Biochemist: The target is a bacterial Zn-ribbon domain-containing OB-fold protein.

Target sequence: MDIQNIQFDMTRPLPETQPWSKPFWEGAKQGKLLIQHCKDCNANIFYPRKVCPECWSKNMDWITASGKAKVYMFSTAYDMVEPKFMADLPYTVAYVNLEEGIRMMTRIVECDPADIHIDMEVEVVFHKLNDDFYLPYFKPVKK

Starting minibinder: MIELDFEAFGKDEDGNQVVLAEYTLTVNPETKRIKIEQRAPSGGVSLLLDYEELAEALAEFRELGAPPEALVLHLAQYLREKNQ

Structural biologist: All the structures and binding changes here are computational predictions, not observations.

Biochemist: In the first trial, would E3K with P67D hurt the binder's predicted grip?

Structural biologist: Yes, it is predicted to weaken binding. The substitutions reverse a charge in the binder's first strand and put an acid in place of a loop proline. Neither design has a reliable placement on the target, so contacts offer no explanation. The starting design remains the running best.

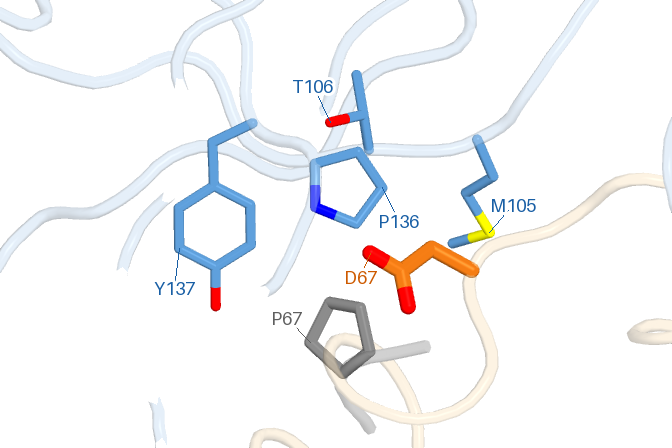
P67D near target M105, T106, P136 and Y137, with the old binder laid onto the new pose; in close-ups the old side chain is gray, the new one orange and target residues blue. The close-ups each come from a single predicted structure, whose polar contacts are dashed; a bond that most other predictions lack is treated as absent in the text.

Biochemist: Do F6T and P68I make a better or a worse binder?

Structural biologist: A better one, by prediction, and a well-defined complex appears where there was none. T6, in the first strand, hydrogen-bonds to target S75 and the backbone of target T76. I68, in the second helix, packs against target E82 and hydrogen-bonds to it through its backbone. Threonine supplies a hydroxyl and isoleucine a backbone NH that the old residues lacked, so either could help. Both enter the running best.

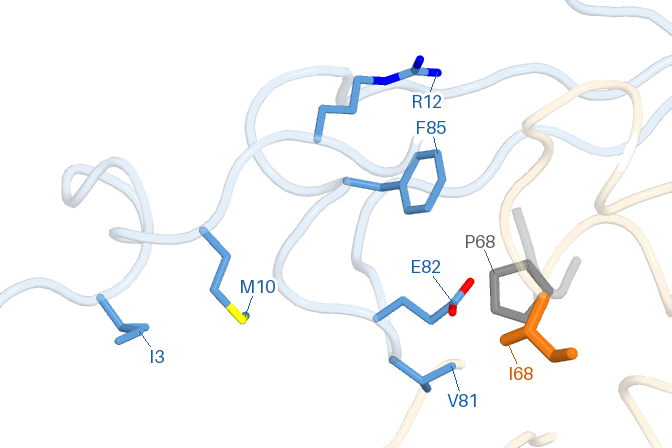
P68I with target residues including V81, E82 and F85.

Biochemist: Does F9L weaken the modelled interaction?

Structural biologist: Yes, greatly. Binder F9, in the first strand, makes a backbone-to-backbone hydrogen bond with target F74 and packs against it. With leucine, no dependable complex emerges. Leucine can make the same backbone bond, so I infer that the aromatic ring matters, perhaps by holding the strands together. F9 stays.

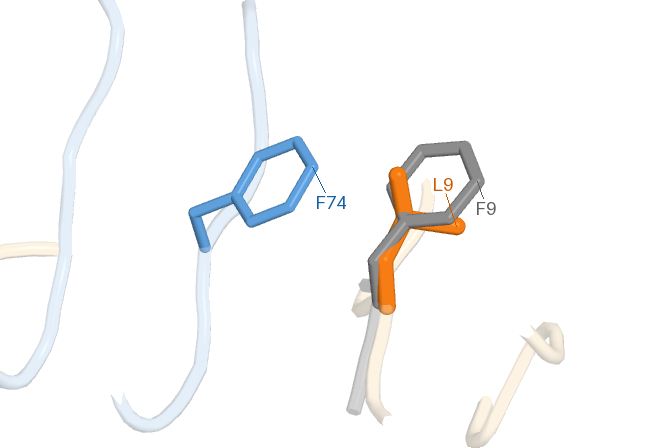
F9L laid onto the earlier pose, beside target F74.

Biochemist: Tell me whether E7Q gains or loses predicted affinity.

Structural biologist: It loses a great deal. Binder E7, on the same strand, hydrogen-bonds to target S75 through its backbone, whereas the variant's position is uncertain. Glutamine removes the charge but leaves the backbone alone, so that contact doesn't explain the loss. We keep E7.

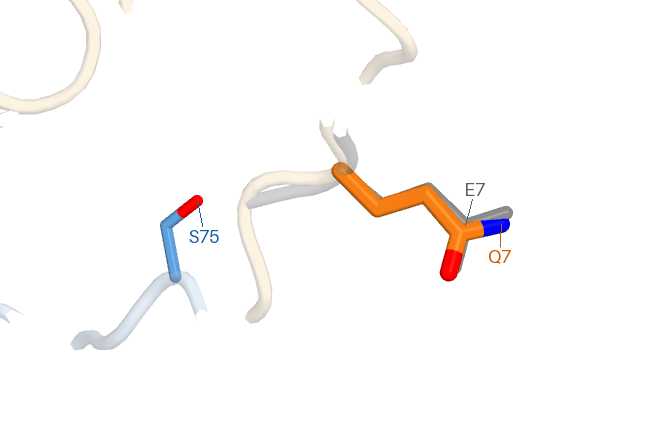
E7Q beside target S75.

Biochemist: Is complex formation favoured or disfavoured by L64I with L73A?

Structural biologist: Strongly disfavoured in the model. Binder L64, in the first helix, rests against target F46 and Y47. Binder L73, in the second, covers target M73, F74, S75, V93, A94 and Y95. The variant no longer docks convincingly. Alanine would leave that largely hydrophobic patch underfilled, and isoleucine's early branching suits helices less well, so either could be responsible. Both leucines remain.

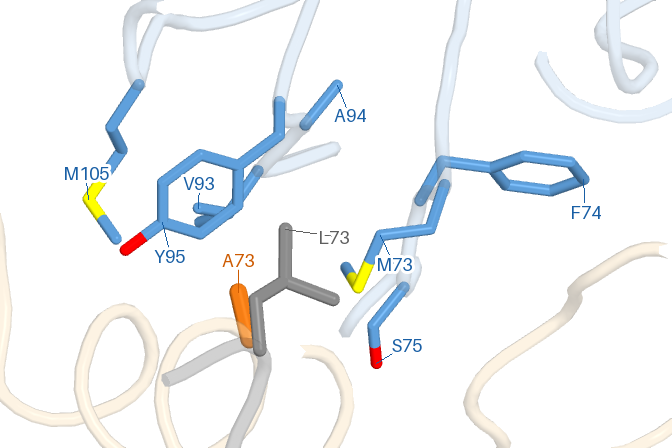
L73A with target M73, F74, S75, V93, A94, Y95 and M105.

Biochemist: Would F9M with Q17L hurt the grip?

Structural biologist: Yes, predicted binding is much weaker. Binder F9 lies against target F74, while Q17, in the second strand, contacts target F74, H117 and I118 and hydrogen-bonds to the I118 backbone. No clear arrangement survives. Leucine lacks glutamine's amide, and methionine is another nonaromatic replacement for F9, which fits the F9L result without isolating the cause. Neither is kept.

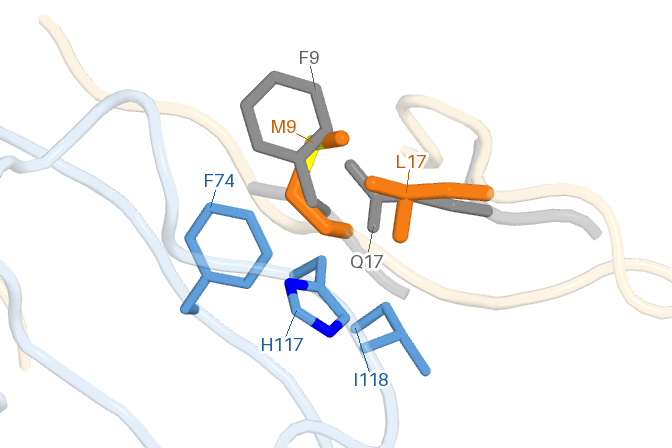
F9M and Q17L laid onto the earlier pose, with target F74, H117 and I118.

Biochemist: Is the binder better or worse with E63W and G65A?

Structural biologist: Far worse, as computed. Binder E63, in the first helix, packs against target E16 and Y47, and loop residue G65 grazes target R12, P15 and F85. The variant finds no settled position. Tryptophan may be too bulky, or the loop may need glycine's flexibility. The running best is unchanged.

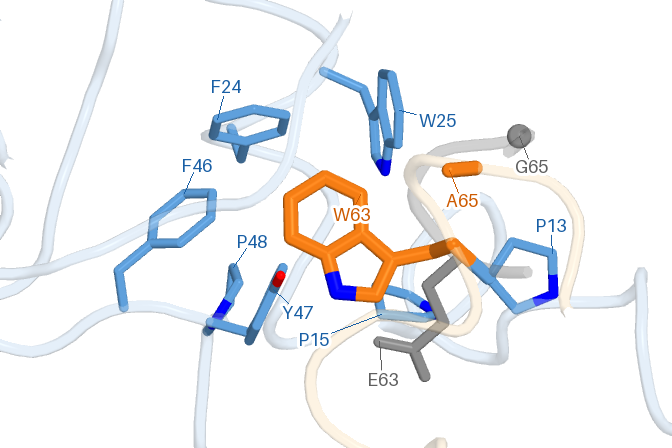
E63W and G65A with target residues including P15, F24, W25, F46 and Y47.

Biochemist: Do E60K and E63D weaken the interaction?

Structural biologist: Yes, the modelled interaction weakens sharply. In the binder's first helix, E60 lightly contacts target R49, and E63 meets target E16 and Y47. The new complex is too uncertain to read. Lysine would bring a positive charge near the arginine, while aspartate keeps the charge at 63 but shortens its reach. Either might hurt, and both glutamates stay.

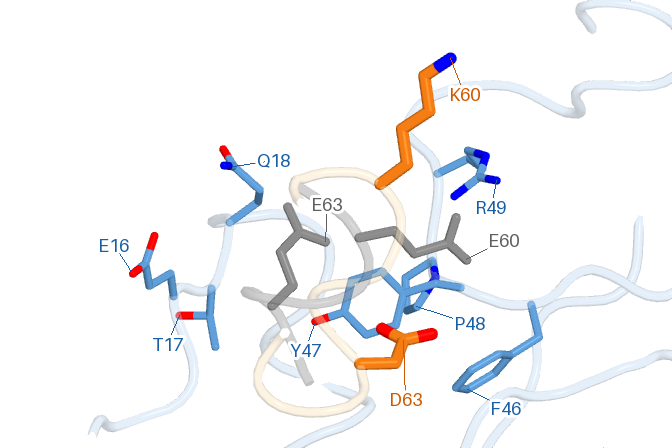
E60K and E63D laid onto the earlier pose, with target residues including E16, Y47 and R49.

Biochemist: Does I68P gain or lose affinity?

Structural biologist: It loses predicted affinity. Binder I68 packs against target E82 and makes a backbone hydrogen bond to it; restoring proline leaves the docking unresolved again. T6 is still present, so this isolates a contribution from I68, plausibly through the backbone NH that proline lacks. Isoleucine stays.

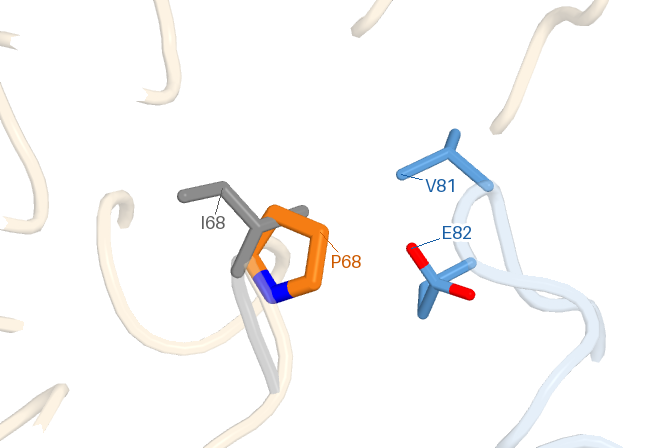
I68P beside target V81 and E82.

Biochemist: Is complex formation favoured or disfavoured by L71I?

Structural biologist: Favoured, according to the prediction. Position 71 is in the binder's second helix, and neither side chain makes lasting contact with the target. Direct contacts therefore don't explain the gain, though the binder's own packing may shift. I71 joins the running best.

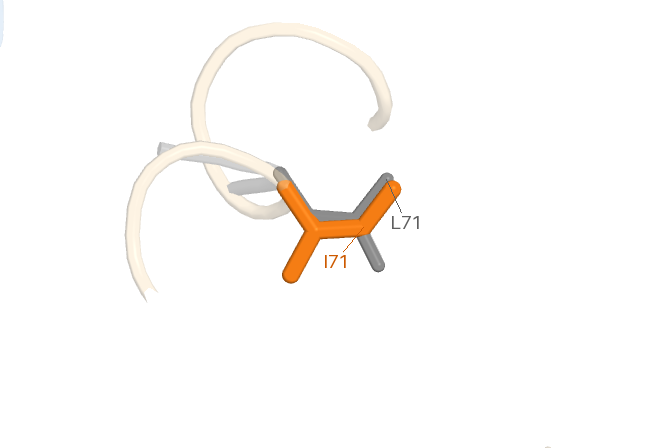
L71I, with no target residue close enough to be drawn.

Biochemist: Would L25Y with E63Y hurt the grip?

Structural biologist: Yes, the expected loss is large. Binder L25, in the second strand, brushes target V81. E63 packs against target E16 and Y47 and now also hydrogen-bonds to target Q18. The variant has no trustworthy placement, perhaps because the rings crowd these sites. Tryptophan, aspartate and tyrosine at 63 all accompany losses, but always alongside another substitution, so a need for glutamate is only suggested. Both substitutions are dropped.

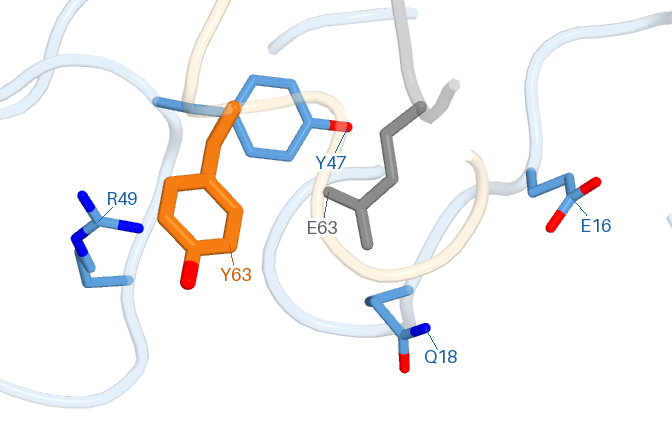
E63Y laid onto the earlier pose, with target E16, Q18, Y47 and R49.

Biochemist: Do L20I and K32A give a better or a worse binder?

Structural biologist: A much worse one in the model. Binder L20, in the second strand, packs against target M73, while K32, in the third, has no consistent target contact. The variant's binding mode is unclear. Moving the branch at 20 may spoil the fit against methionine, but an indirect effect of K32A is possible too. Neither is carried forward.

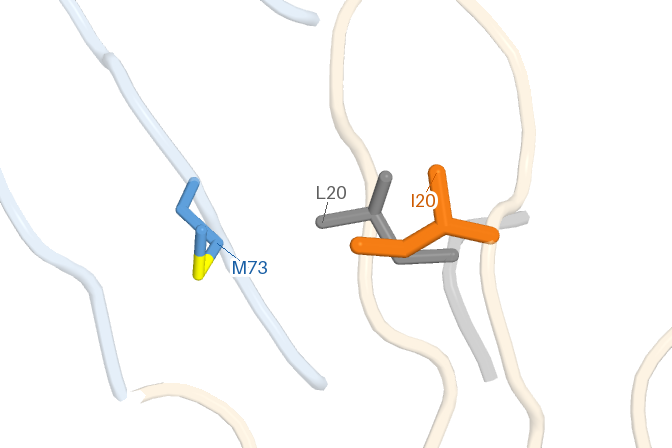
L20I laid onto the earlier pose, beside target M73.

Biochemist: Do S42F and L64M weaken the interaction?

Structural biologist: Yes, by a wide predicted margin. Binder S42 is in a loop without regular target contact, whereas L64 now nestles among target F24, W25, F46, Y47 and M105. The variant cannot be placed with any certainty. Together with the L64I trial, this suggests that the aromatic cluster prefers leucine's shape, although neither trial changes L64 alone. The running best stands.

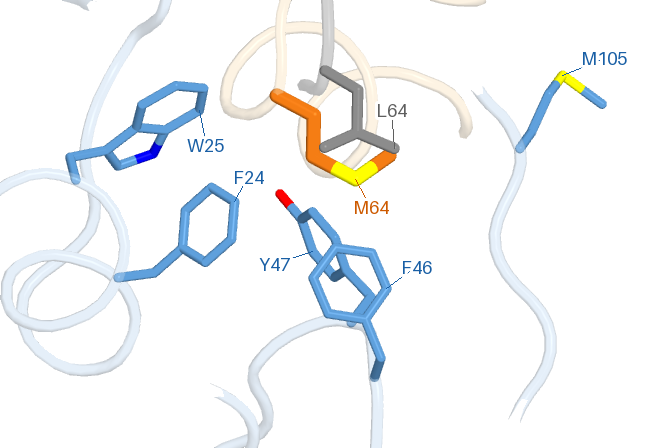
L64M among target F24, W25, F46, Y47 and M105.

Biochemist: Tell me whether I34V with F61A gains or loses affinity.

Structural biologist: It gains a great deal of predicted affinity. Position 34, in the binder's third strand, has no persistent target contact before or after. In the first helix, F61 packs against target M105, which A61 only skims. Meanwhile, binder I68 gains packing against target V81, and binder L73 against target S75. Removing bulk may let the second helix settle more closely, but neither substitution can take the credit alone. Both enter the running best.

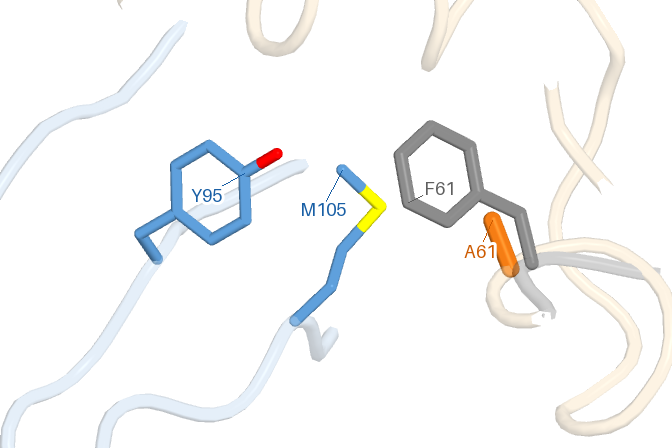
F61A near target Y95 and M105.

Biochemist: Is complex formation favoured or disfavoured by A61P?

Structural biologist: Heavily disfavoured, by prediction. Binder A61 has only glancing contact with target M105, yet proline leaves no well-defined complex. Since both phenylalanine and alanine allow docking, I suspect proline distorts the first helix, which also carries E63 and L64. A61 stays.

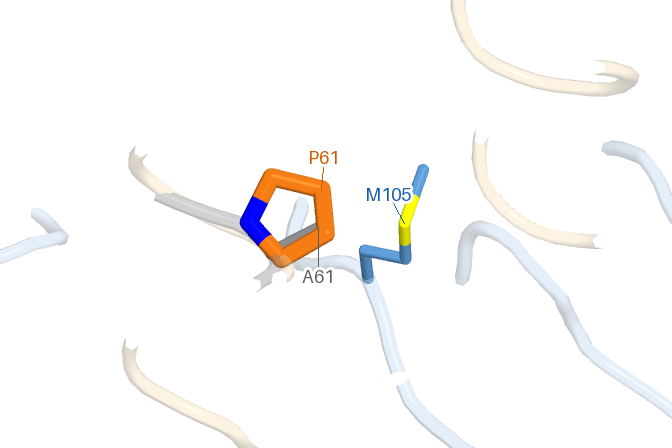
A61P beside target M105.

Biochemist: Would A8W with A70M hurt the grip?

Structural biologist: Yes, computed binding falls steeply. Binder A8, in the first strand, just reaches target F74 and S75, and A70, in the second helix, packs against target M105. With the larger side chains, the docking becomes ambiguous. One or both sites probably lack room, so the alanines remain.

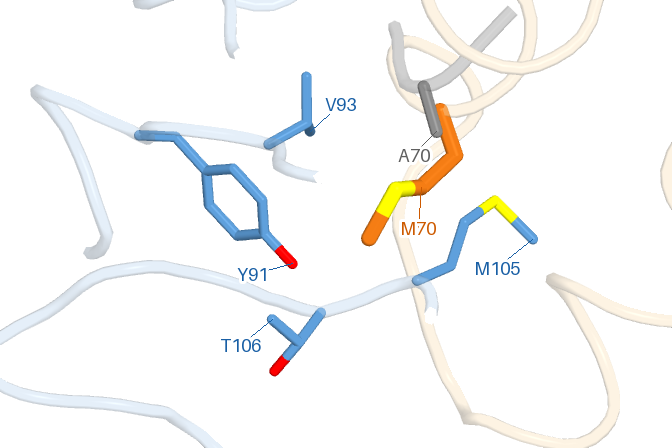
A70M with target Y91, V93, M105 and T106.

Biochemist: Is the binder better or worse with K11E and Y51F?

Structural biologist: Predicted to be far worse. Binder K11, in the first strand, packs against target I118 and forms a salt bridge with target D119. Y51, in the first helix, lightly touches target V81. The variant has no credible placement. Glutamate would turn attraction to D119 into repulsion, although losing the tyrosine hydroxyl may also matter. Neither substitution is kept.

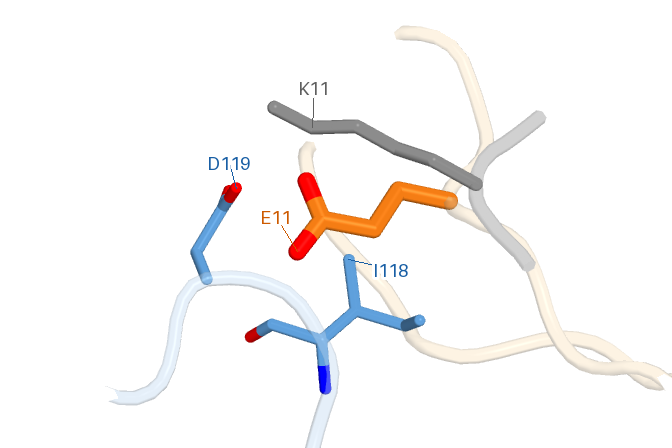
K11E laid onto the earlier pose, with target I118 and D119.

Biochemist: Which design is best overall?

Structural biologist: The one carrying F6T, I34V, F61A, P68I and L71I. It is predicted to bind far better than the start, with a confidently modelled interface.

Final sequence: MIELDTEAFGKDEDGNQVVLAEYTLTVNPETKRVKIEQRAPSGGVSLLLDYEELAEALAEARELGAPIEAIVLHLAQYLREKNQ

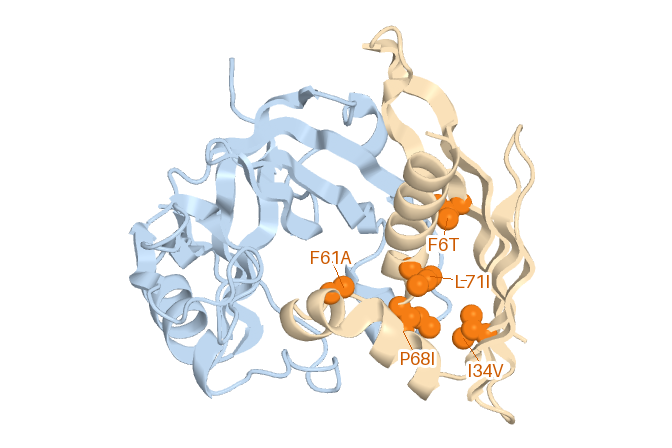
The whole final complex, with the target pale blue, the binder pale orange and the side chains that differ from the start as orange spheres.

Biochemist: What does this target want from a binder?

Structural biologist: The predictions favour a binder strand running along target F74 to T76, with a hydroxyl at binder position 6, glutamate at 7 and an aromatic ring at 9. Beside it, binder K11 pairs with target D119, and the Q17 amide reaches the backbone of target I118.

They also favour leucines on the hydrophobic patches: binder L64 against target F24, W25, F46 and Y47, binder L73 over the target strands bearing M73, V93 and M105, and binder L20 against target M73. Binder I68 supplies packing and a backbone bond at the target's V81 and E82 loop. Around these, binder E60 and R62 form salt bridges with target R49 and E82 respectively, binder E63 lies against target Y47, and binder Q77 and R80 hydrogen-bond to target Y72.

Small residues appear to suit binder positions 8, 61 and 70, and the best design has valine at 34 and isoleucine at 71, away from the target. The predictions argue against proline at 61 or 68, leucine at 9 and glutamine at 7. Less certainly, because those substitutions come in pairs, they discourage reversing the charge at 11 or 60, replacing E63, and reshaping or shrinking the interface leucines.